# Substitutions in a minibinder for a CarD-like domain

The binder covers a stretch of exposed strand and its neighbouring loops on the CarD-like/TRCF RNAP-interacting domain-containing protein from Paenibacillus. All structures and effects on binding described here come from computer prediction, not from experiments.

Target sequence: MFAVNEYVIYGSNGVCQIKDICTPPGVEGDRKYYLLNPIYLKGTTIYTPIDNIKVIMRSIISREESERLISRIPSIDVTWISNDKAREASCKQAIGTGDTVEWIKVIKAMLHKKREQNGLGKKLRQSDERLLSSASENLHGELAIALDIPKEEVEEYIENRIGQYE

Starting minibinder, 77 residues: MSEEEWKEELLEVLQGMKEGNKEVEFPGKIKIPLYGEPLSEERYQELKEKVENASKEELEEVQKEIMKEAFRLSENQ

Modelled complex:
Amino acid sequence: MFAVNEYVIYGSNGVCQIKDICTPPGVEGDRKYYLLNPIYLKGTTIYTPIDNIKVIMRSIISREESERLISRIPSIDVTWISNDKAREASCKQAIGTGDTVEWIKVIKAMLHKKREQNGLGKKLRQSDERLLSSASENLHGELAIALDIPKEEVEEYIENRIGQYE
Amino acid sequence: MSEEEWKEELLEVLQGMKEGNKEVEFPGKIKIPLYGEPLSEERYQELKEKVENASKEELEEVQKEIMKEAFRLSENQ
Repeated sequence: MFAVNEYVIYGSNGVCQIKDICTPPGVEGDRKYYLLNPIYLKGTTIYTPIDNIKVIMRSIISREESERLISRIPSIDVTWISNDKAREASCKQAIGTGDTVEWIKVIKAMLHKKREQNGLGKKLRQSDERLLSSASENLHGELAIALDIPKEEVEEYIENRIGQYE
Repeated sequence: MSEEEWKEELLEVLQGMKEGNKEVEFPGKIKIPLYGEPLSEERYQELKEKVENASKEELEEVQKEIMKEAFRLSENQ
């Protein structure tokens, strides 16, 4: 059970803040919903039942957990899935898990491929760029809250501790 | 928001509910997850007709009716 004003990860939507616990208009009985606001997508409201078991919903990690996660990034192994459709499906699933390690796997795989493609004078496929952006936004958004720093400073914070995002 | 834009957005919501999308976004940037069975073809056509025939004054109530359906689909886990 989460409290009003608590920050949570809500599936592939990333960091949300619980703004209310309510029964929305038109819902029968006293069934309760969380009213969530994605903090990096202003104006958006998400209603989800408080007994939801279909979409991962968890508290954000602590500062101590975030420091340990960052130190582990270099040791997280990744593989490249060559089939474009299979890769897209796998990455979407990984992003939807709400698991920070799974997000890092997507980010690292895409960055390794992007570097390889740049060396050949090429760019990532557009769909791969969108997946990279989505995973990065979720990871950096959570770390920003956990570390209490602006989201745009998270990448530099990581680089200062482990070097390049590798 | 114009009447035409409002209707278009509601029709897109209904299409998503019929197709079994995992969520829909209503006018006003309101997202509701869909976990149950897709909206039946019969109910879809009924609601679609209500949207198409609604006056601008009626659209708020039509949207509430569609949102009630979406909440019902969000509870069928």

The binder's second strand pairs with the target's backbone at T45 and Y47, while its third helix lies against target P24, G26, V27 and Y33. Each step changes the binder and is compared with the template, the best design so far.

## 1. I30H

Problem: What does I30H do in the binder's second strand?

Solution: The predicted chance of binding stays about the same, so the template stands. Like isoleucine, histidine rests against target Y47, and it adds a hydrogen bond to that residue. Binder I32 also reaches Y47, but these extra contacts bring no evident benefit.

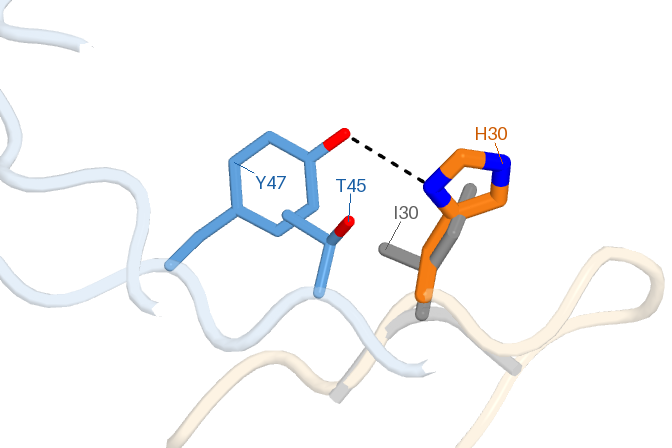
I30H beside target T45 and Y47, with the old side chain gray, the new one orange and target residues blue. Only one of the repeated predictions is pictured each time, with dashes for its possible hydrogen bonds; some don't hold up in repeat predictions, and the text doesn't count them.

## 2. K68H

Problem: How does K68H fare in the third helix?

Solution: By the model, this design is less likely to bind, and it is dropped. Histidine keeps lysine's contact with target G26 and adds a hydrogen bond to its backbone. The contacts do not explain the decline, though a long, positively charged side chain may suit this spot better.

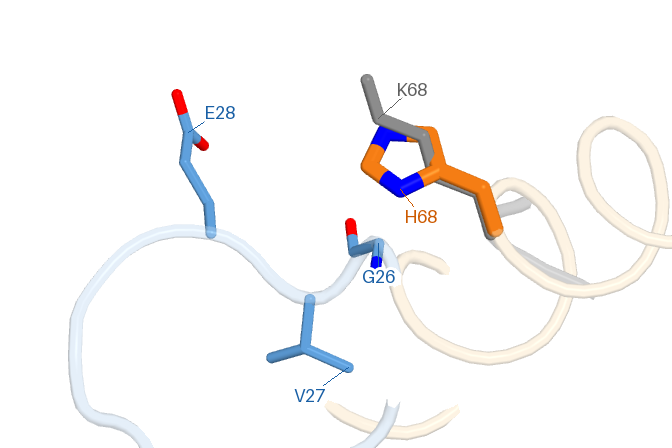
K68H near target G26, V27 and E28.

## 3. Y35L

Problem: What happens with Y35L, in the loop after the second strand?

Solution: Binding becomes more likely in the model, and Y35L enters the template. Tyrosine hydrogen-bonded to target N52 and touched K54 and V55. Leucine sits against N52 and K54, with a backbone hydrogen bond to K54, while binder K29 gains a bond to the backbone of target K42. The tyrosine's hydrogen bond appears dispensable.

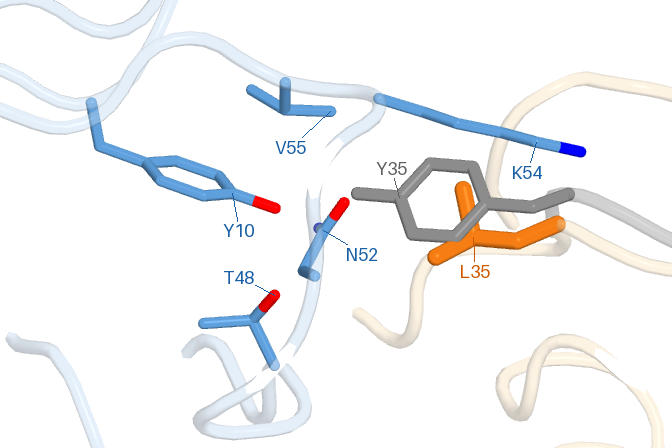
Y35L among target Y10, T48, N52, K54 and V55.

## 4. F71L

Problem: What is the effect of F71L in the third helix?

Solution: The model rates the variant far less likely to bind, so F71 stays. Phenylalanine touches target P24, V27, Y33 and Y47. Leucine keeps the first three and the backbone hydrogen bond to Y33 but misses Y47, and binder L35 loses touch with target N52. A broad aromatic ring is probably needed to span this largely nonpolar patch.

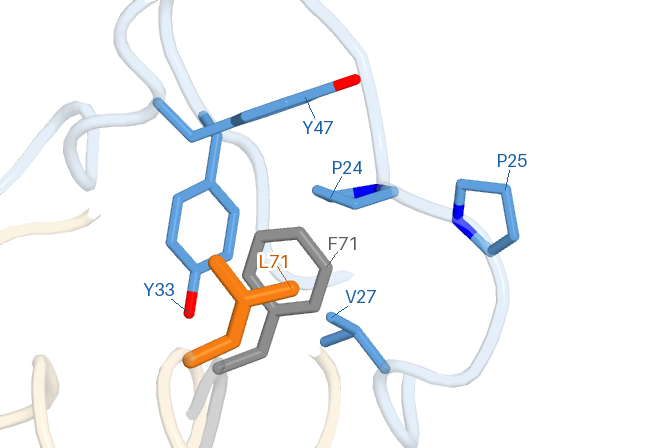
F71L with target P24, P25, V27, Y33 and Y47.

## 5. I30T+S74Y

Problem: What comes of I30T+S74Y, in the second strand and third helix?

Solution: The pair is predicted to make binding less likely and is discarded. Threonine still meets target Y47, but tyrosine loses the serine's hydrogen bond to target Y33 and finds no lasting partner. Binder E75 also loses a bond to Y33, and K29 its bond to target K42. Either substitution could be responsible.

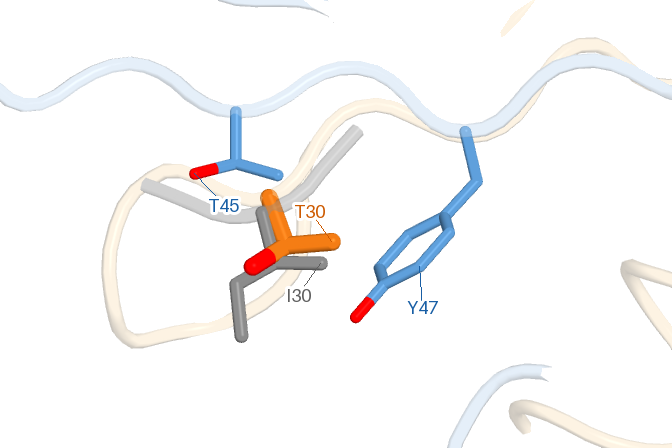
I30T next to target T45 and Y47.

## 6. P33D

Problem: How does the second strand respond to P33D?

Solution: The modelled likelihood of binding falls, and proline is retained. Proline simply leans on target T48, whereas aspartate hydrogen-bonds to Y10 and T48 and pairs its backbone with Y47. Elsewhere, binder S74 and E75 lose their bonds to target Y33, and K29 its bond to K42. The new bonds may not repay those losses or the cost of stripping water from a charged group.

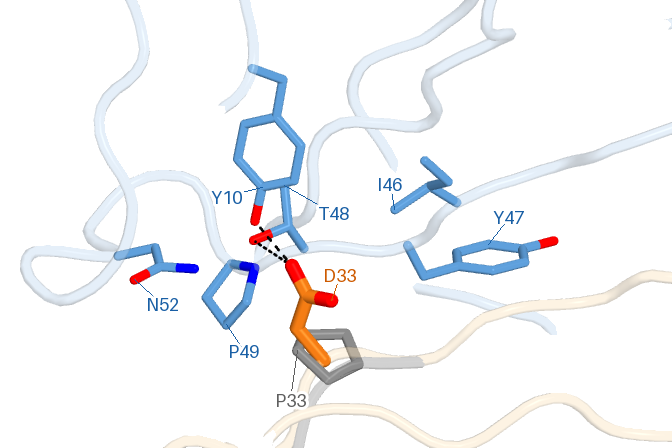
P33D with target Y10, I46, Y47, T48, P49 and N52.

## 7. L35F

Problem: What does L35F do in the loop?

Solution: The design is more likely to bind, by the model, and becomes the template. Leucine's backbone hydrogen bond to target K54 disappears, but phenylalanine keeps the contacts with N52 and K54 and extends to P49 and V55. Wider coverage of nonpolar surface plausibly accounts for the gain.

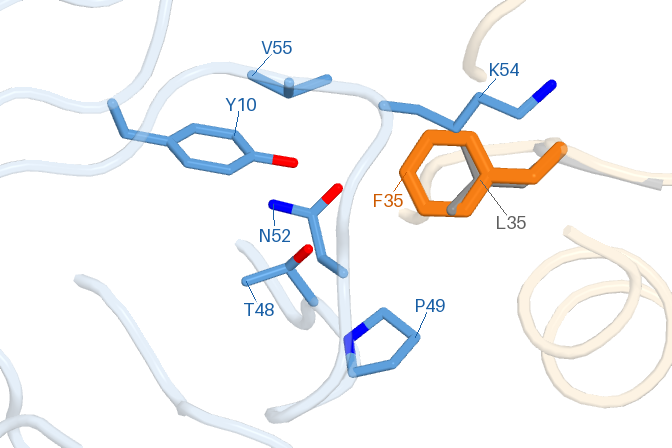
L35F among target Y10, T48, P49, N52, K54 and V55.

## 8. S74D

Problem: What follows from S74D in the third helix?

Solution: Binding is predicted to be less likely, so serine stays. Aspartate preserves the hydrogen bond to target Y33 and adds a salt bridge with R31. However, binder F71 loses its backbone bond to Y33, P33 shifts from target T48 to Y47, and F35 leaves N52. The salt bridge may come at the expense of the surrounding fit.

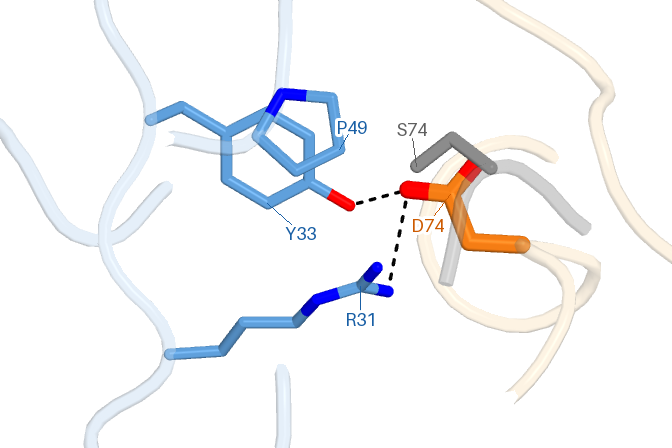
S74D facing target R31, Y33 and P49.

## 9. E75I+N76E

Problem: How does E75I+N76E affect the binder's C-terminal tail?

Solution: Together they make binding more likely in the model, and both join the template. E75 formed a salt bridge with target R31 and a hydrogen bond to Y33; isoleucine instead nestles against R31 and P49. N76 had no stable partner, while glutamate forms a salt bridge with target K54. The gain could come from the nonpolar contact, the new charge pair or both.

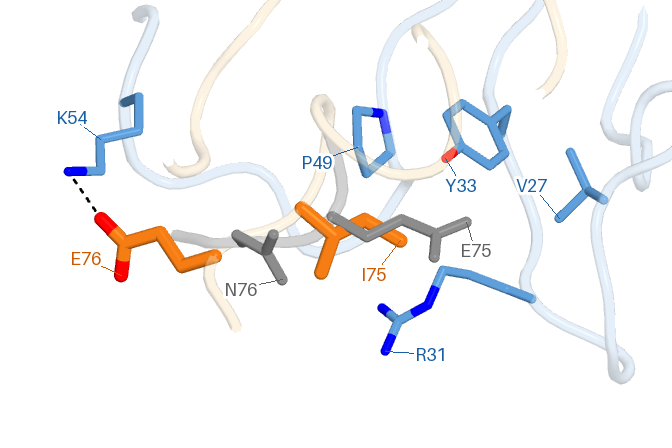
E75I+N76E with target V27, R31, Y33, P49 and K54.

## 10. F71E

Problem: What does F71E do to the third helix's part of the interface?

Solution: The model finds this variant far less likely to bind, and it is set aside. It cannot be placed reliably on the target, so its contacts are unknown. Glutamate is presumably a poor replacement for a ring lying among target P24, V27, Y33 and Y47.

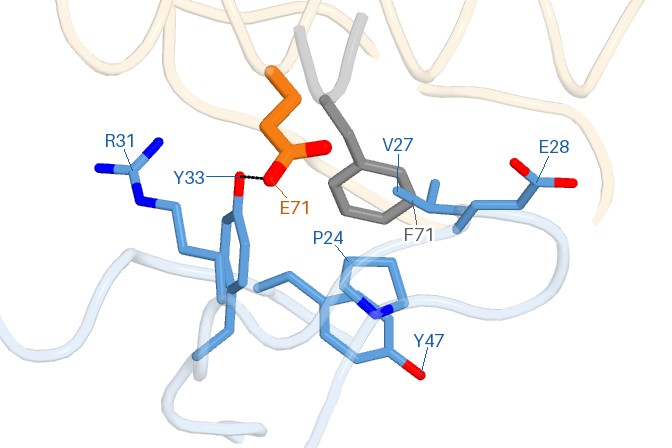
F71E with target P24, V27, E28, R31, Y33 and Y47.

## 11. F35L

Problem: What is the effect of F35L in the present template?

Solution: The predicted chance of binding drops sharply, and F35 remains. Leucine regains the backbone hydrogen bond to target K54 but gives up P49 and V55. This agrees with step 7, although the gap is larger now that the tail has changed.

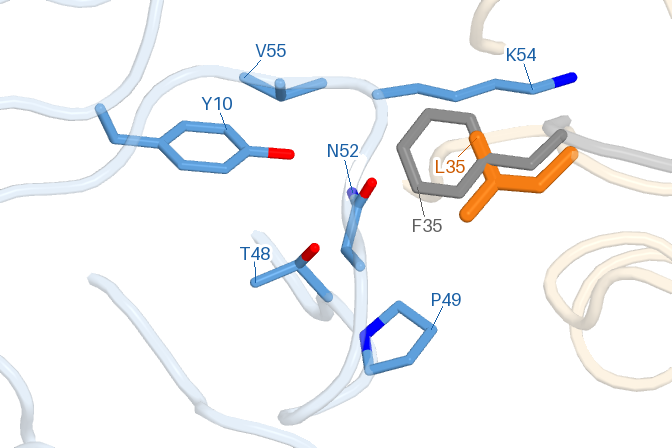
F35L among target Y10, T48, P49, N52, K54 and V55.

## 12. P33F+F35T

Problem: How does P33F+F35T fare across the strand and loop?

Solution: This combination is far less likely to bind, according to the model, and is dropped. F33 adds contacts with target Y10, I46 and V55 and a backbone bond to Y47. T35 hydrogen-bonds to target R31 but abandons K54 and V55, and binder E76 loses its salt bridge with K54. Losing hold of K54 may matter, but the two substitutions cannot be judged separately.

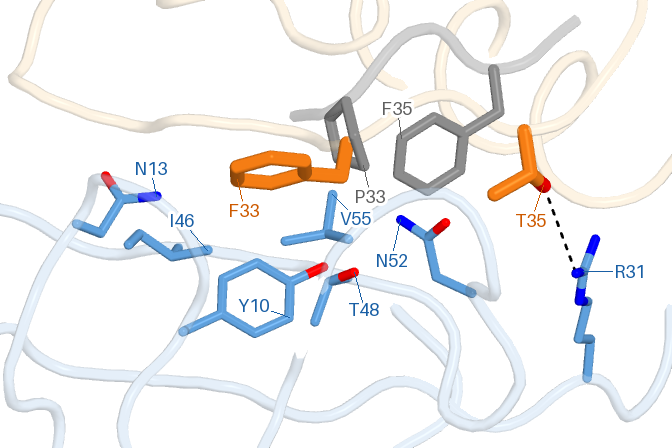
P33F+F35T with target Y10, N13, R31, I46, T48, N52 and V55.

## 13. F35Y

Problem: What happens when F35Y adds a hydroxyl to the loop's ring?

Solution: By the model, binding is less likely, so the template is unchanged. Tyrosine hydrogen-bonds to target N52 but loses P49 and V55, and binder P33 leaves target T48. Accommodating the hydroxyl may pull the ring off the nonpolar surface. Tyrosine costs less than leucine here, reversing their order in step 3, so context matters.

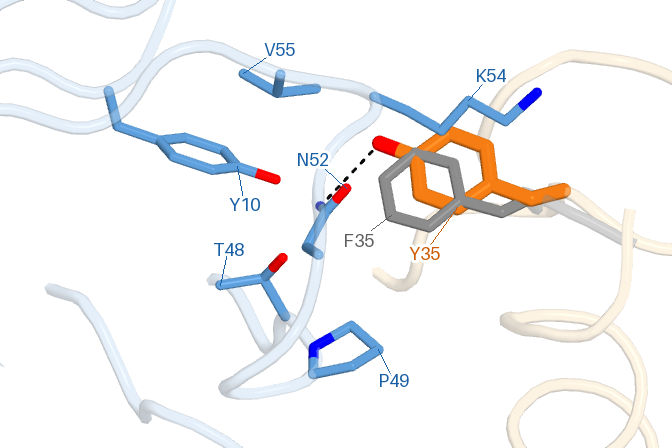
F35Y among target Y10, T48, P49, N52, K54 and V55.

## 14. I30V+I75E

Problem: What results from I30V+I75E, in the strand and tail?

Solution: The model makes this design less likely to bind, and neither substitution is kept. Valine still touches target Y47. E75 recovers its bonds to target R31 and Y33 but leaves P49, as does binder F35, and E76 loses its salt bridge with K54. I75 may help position its neighbours, though I30V could share the blame.

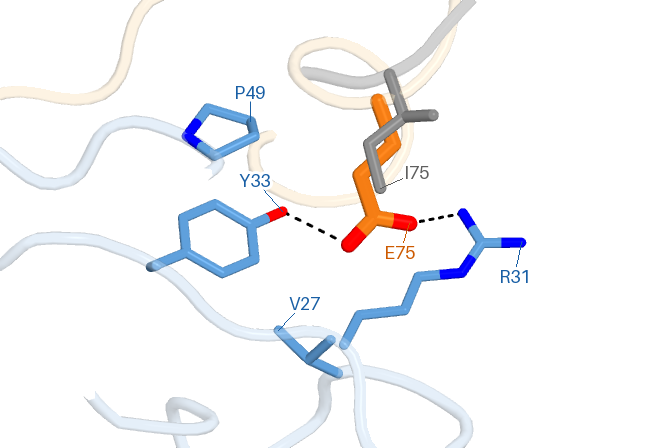
I75E near target V27, R31, Y33 and P49.

## 15. K29A

Problem: What does K29A do in the second strand?

Solution: The design is about as likely to bind as before in the model, and the template keeps lysine. Alanine touches target T44 instead of G43, and the backbone hydrogen bond with T45 persists. This position seems to contribute mainly through its backbone.

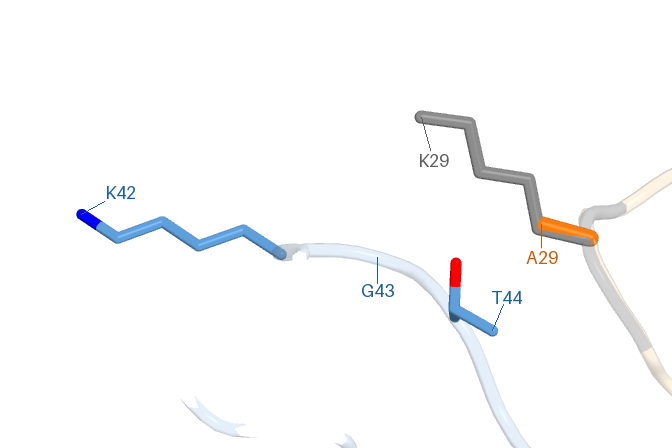
K29A beside target K42, G43 and T44.

## 16. K68R

Problem: How does K68R compare in the third helix?

Solution: Predicted binding is essentially unchanged, and the template stands. Arginine lies against target G26 just as lysine does. Both are long and positively charged, which may be why this exchange is tolerated better than K68H.

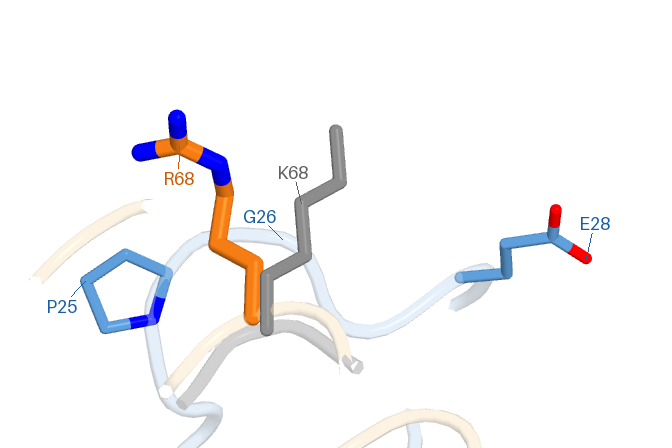
K68R near target P25, G26 and E28.

## 17. K29W+P33F

Problem: What does K29W+P33F do to the second strand?

Solution: Binding becomes far less likely by the model, and the pair is rejected. Tryptophan keeps the backbone bond with target T45 but loses G43. F33 trades target T48 for Y10, I46, V55 and a backbone bond to Y47, while binder K31 loses target T44. The bulky rings may disturb how the strand sits. P33F features in two large declines but is never tested alone.

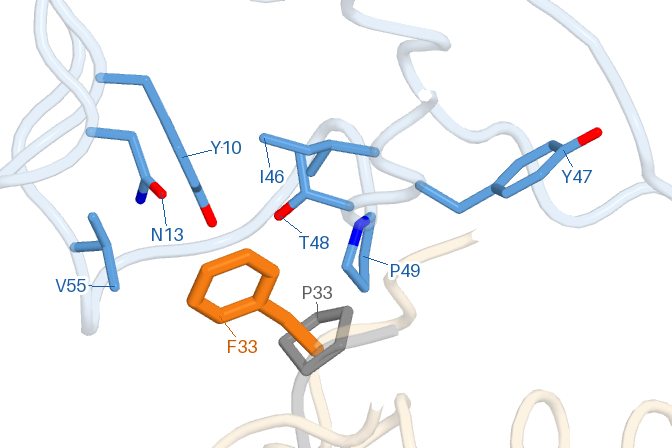
P33F with target Y10, N13, I46, Y47, T48, P49 and V55.

## The final design and what the target wants

The best design comes from step 9 and differs from the start by Y35F+E75I+N76E. The model rates it far more likely to bind than the starting design and is confident of its interface.

Final sequence: MSEEEWKEELLEVLQGMKEGNKEVEFPGKIKIPLFGEPLSEERYQELKEKVENASKEELEEVQKEIMKEAFRLSIEQ

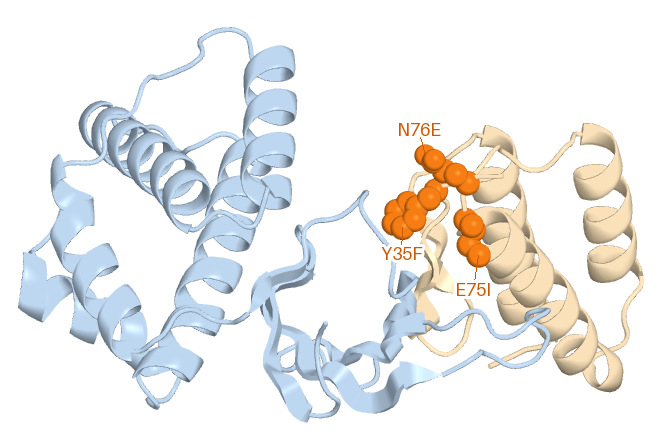
The final complex, with the target pale blue, the binder pale orange and side chains that differ from the start as orange spheres.

The predictions favor a binder strand whose K29 and K31 pair through the backbone with target T45 and Y47, together with two phenylalanines. F71 spans target P24, V27, Y33 and Y47, while F35 covers P49, N52, K54 and V55. In the tail, they favor the combination of nonpolar I75 against target R31 and P49 with acidic E76 opposite K54.

Around these, the model prefers proline at binder position 33, a small serine at 74 bonded to target Y33, and lysine or arginine at 68. It tolerates alanine at 29 and histidine at 30. The predictions argue against leucine or glutamate at 71, leucine or tyrosine at 35, histidine at 68, aspartate at 33 or 74 and, less certainly, a bulky ring at 33. An added hydrogen bond or salt bridge is no guarantee of predicted improvement, especially when existing contacts are lost with it.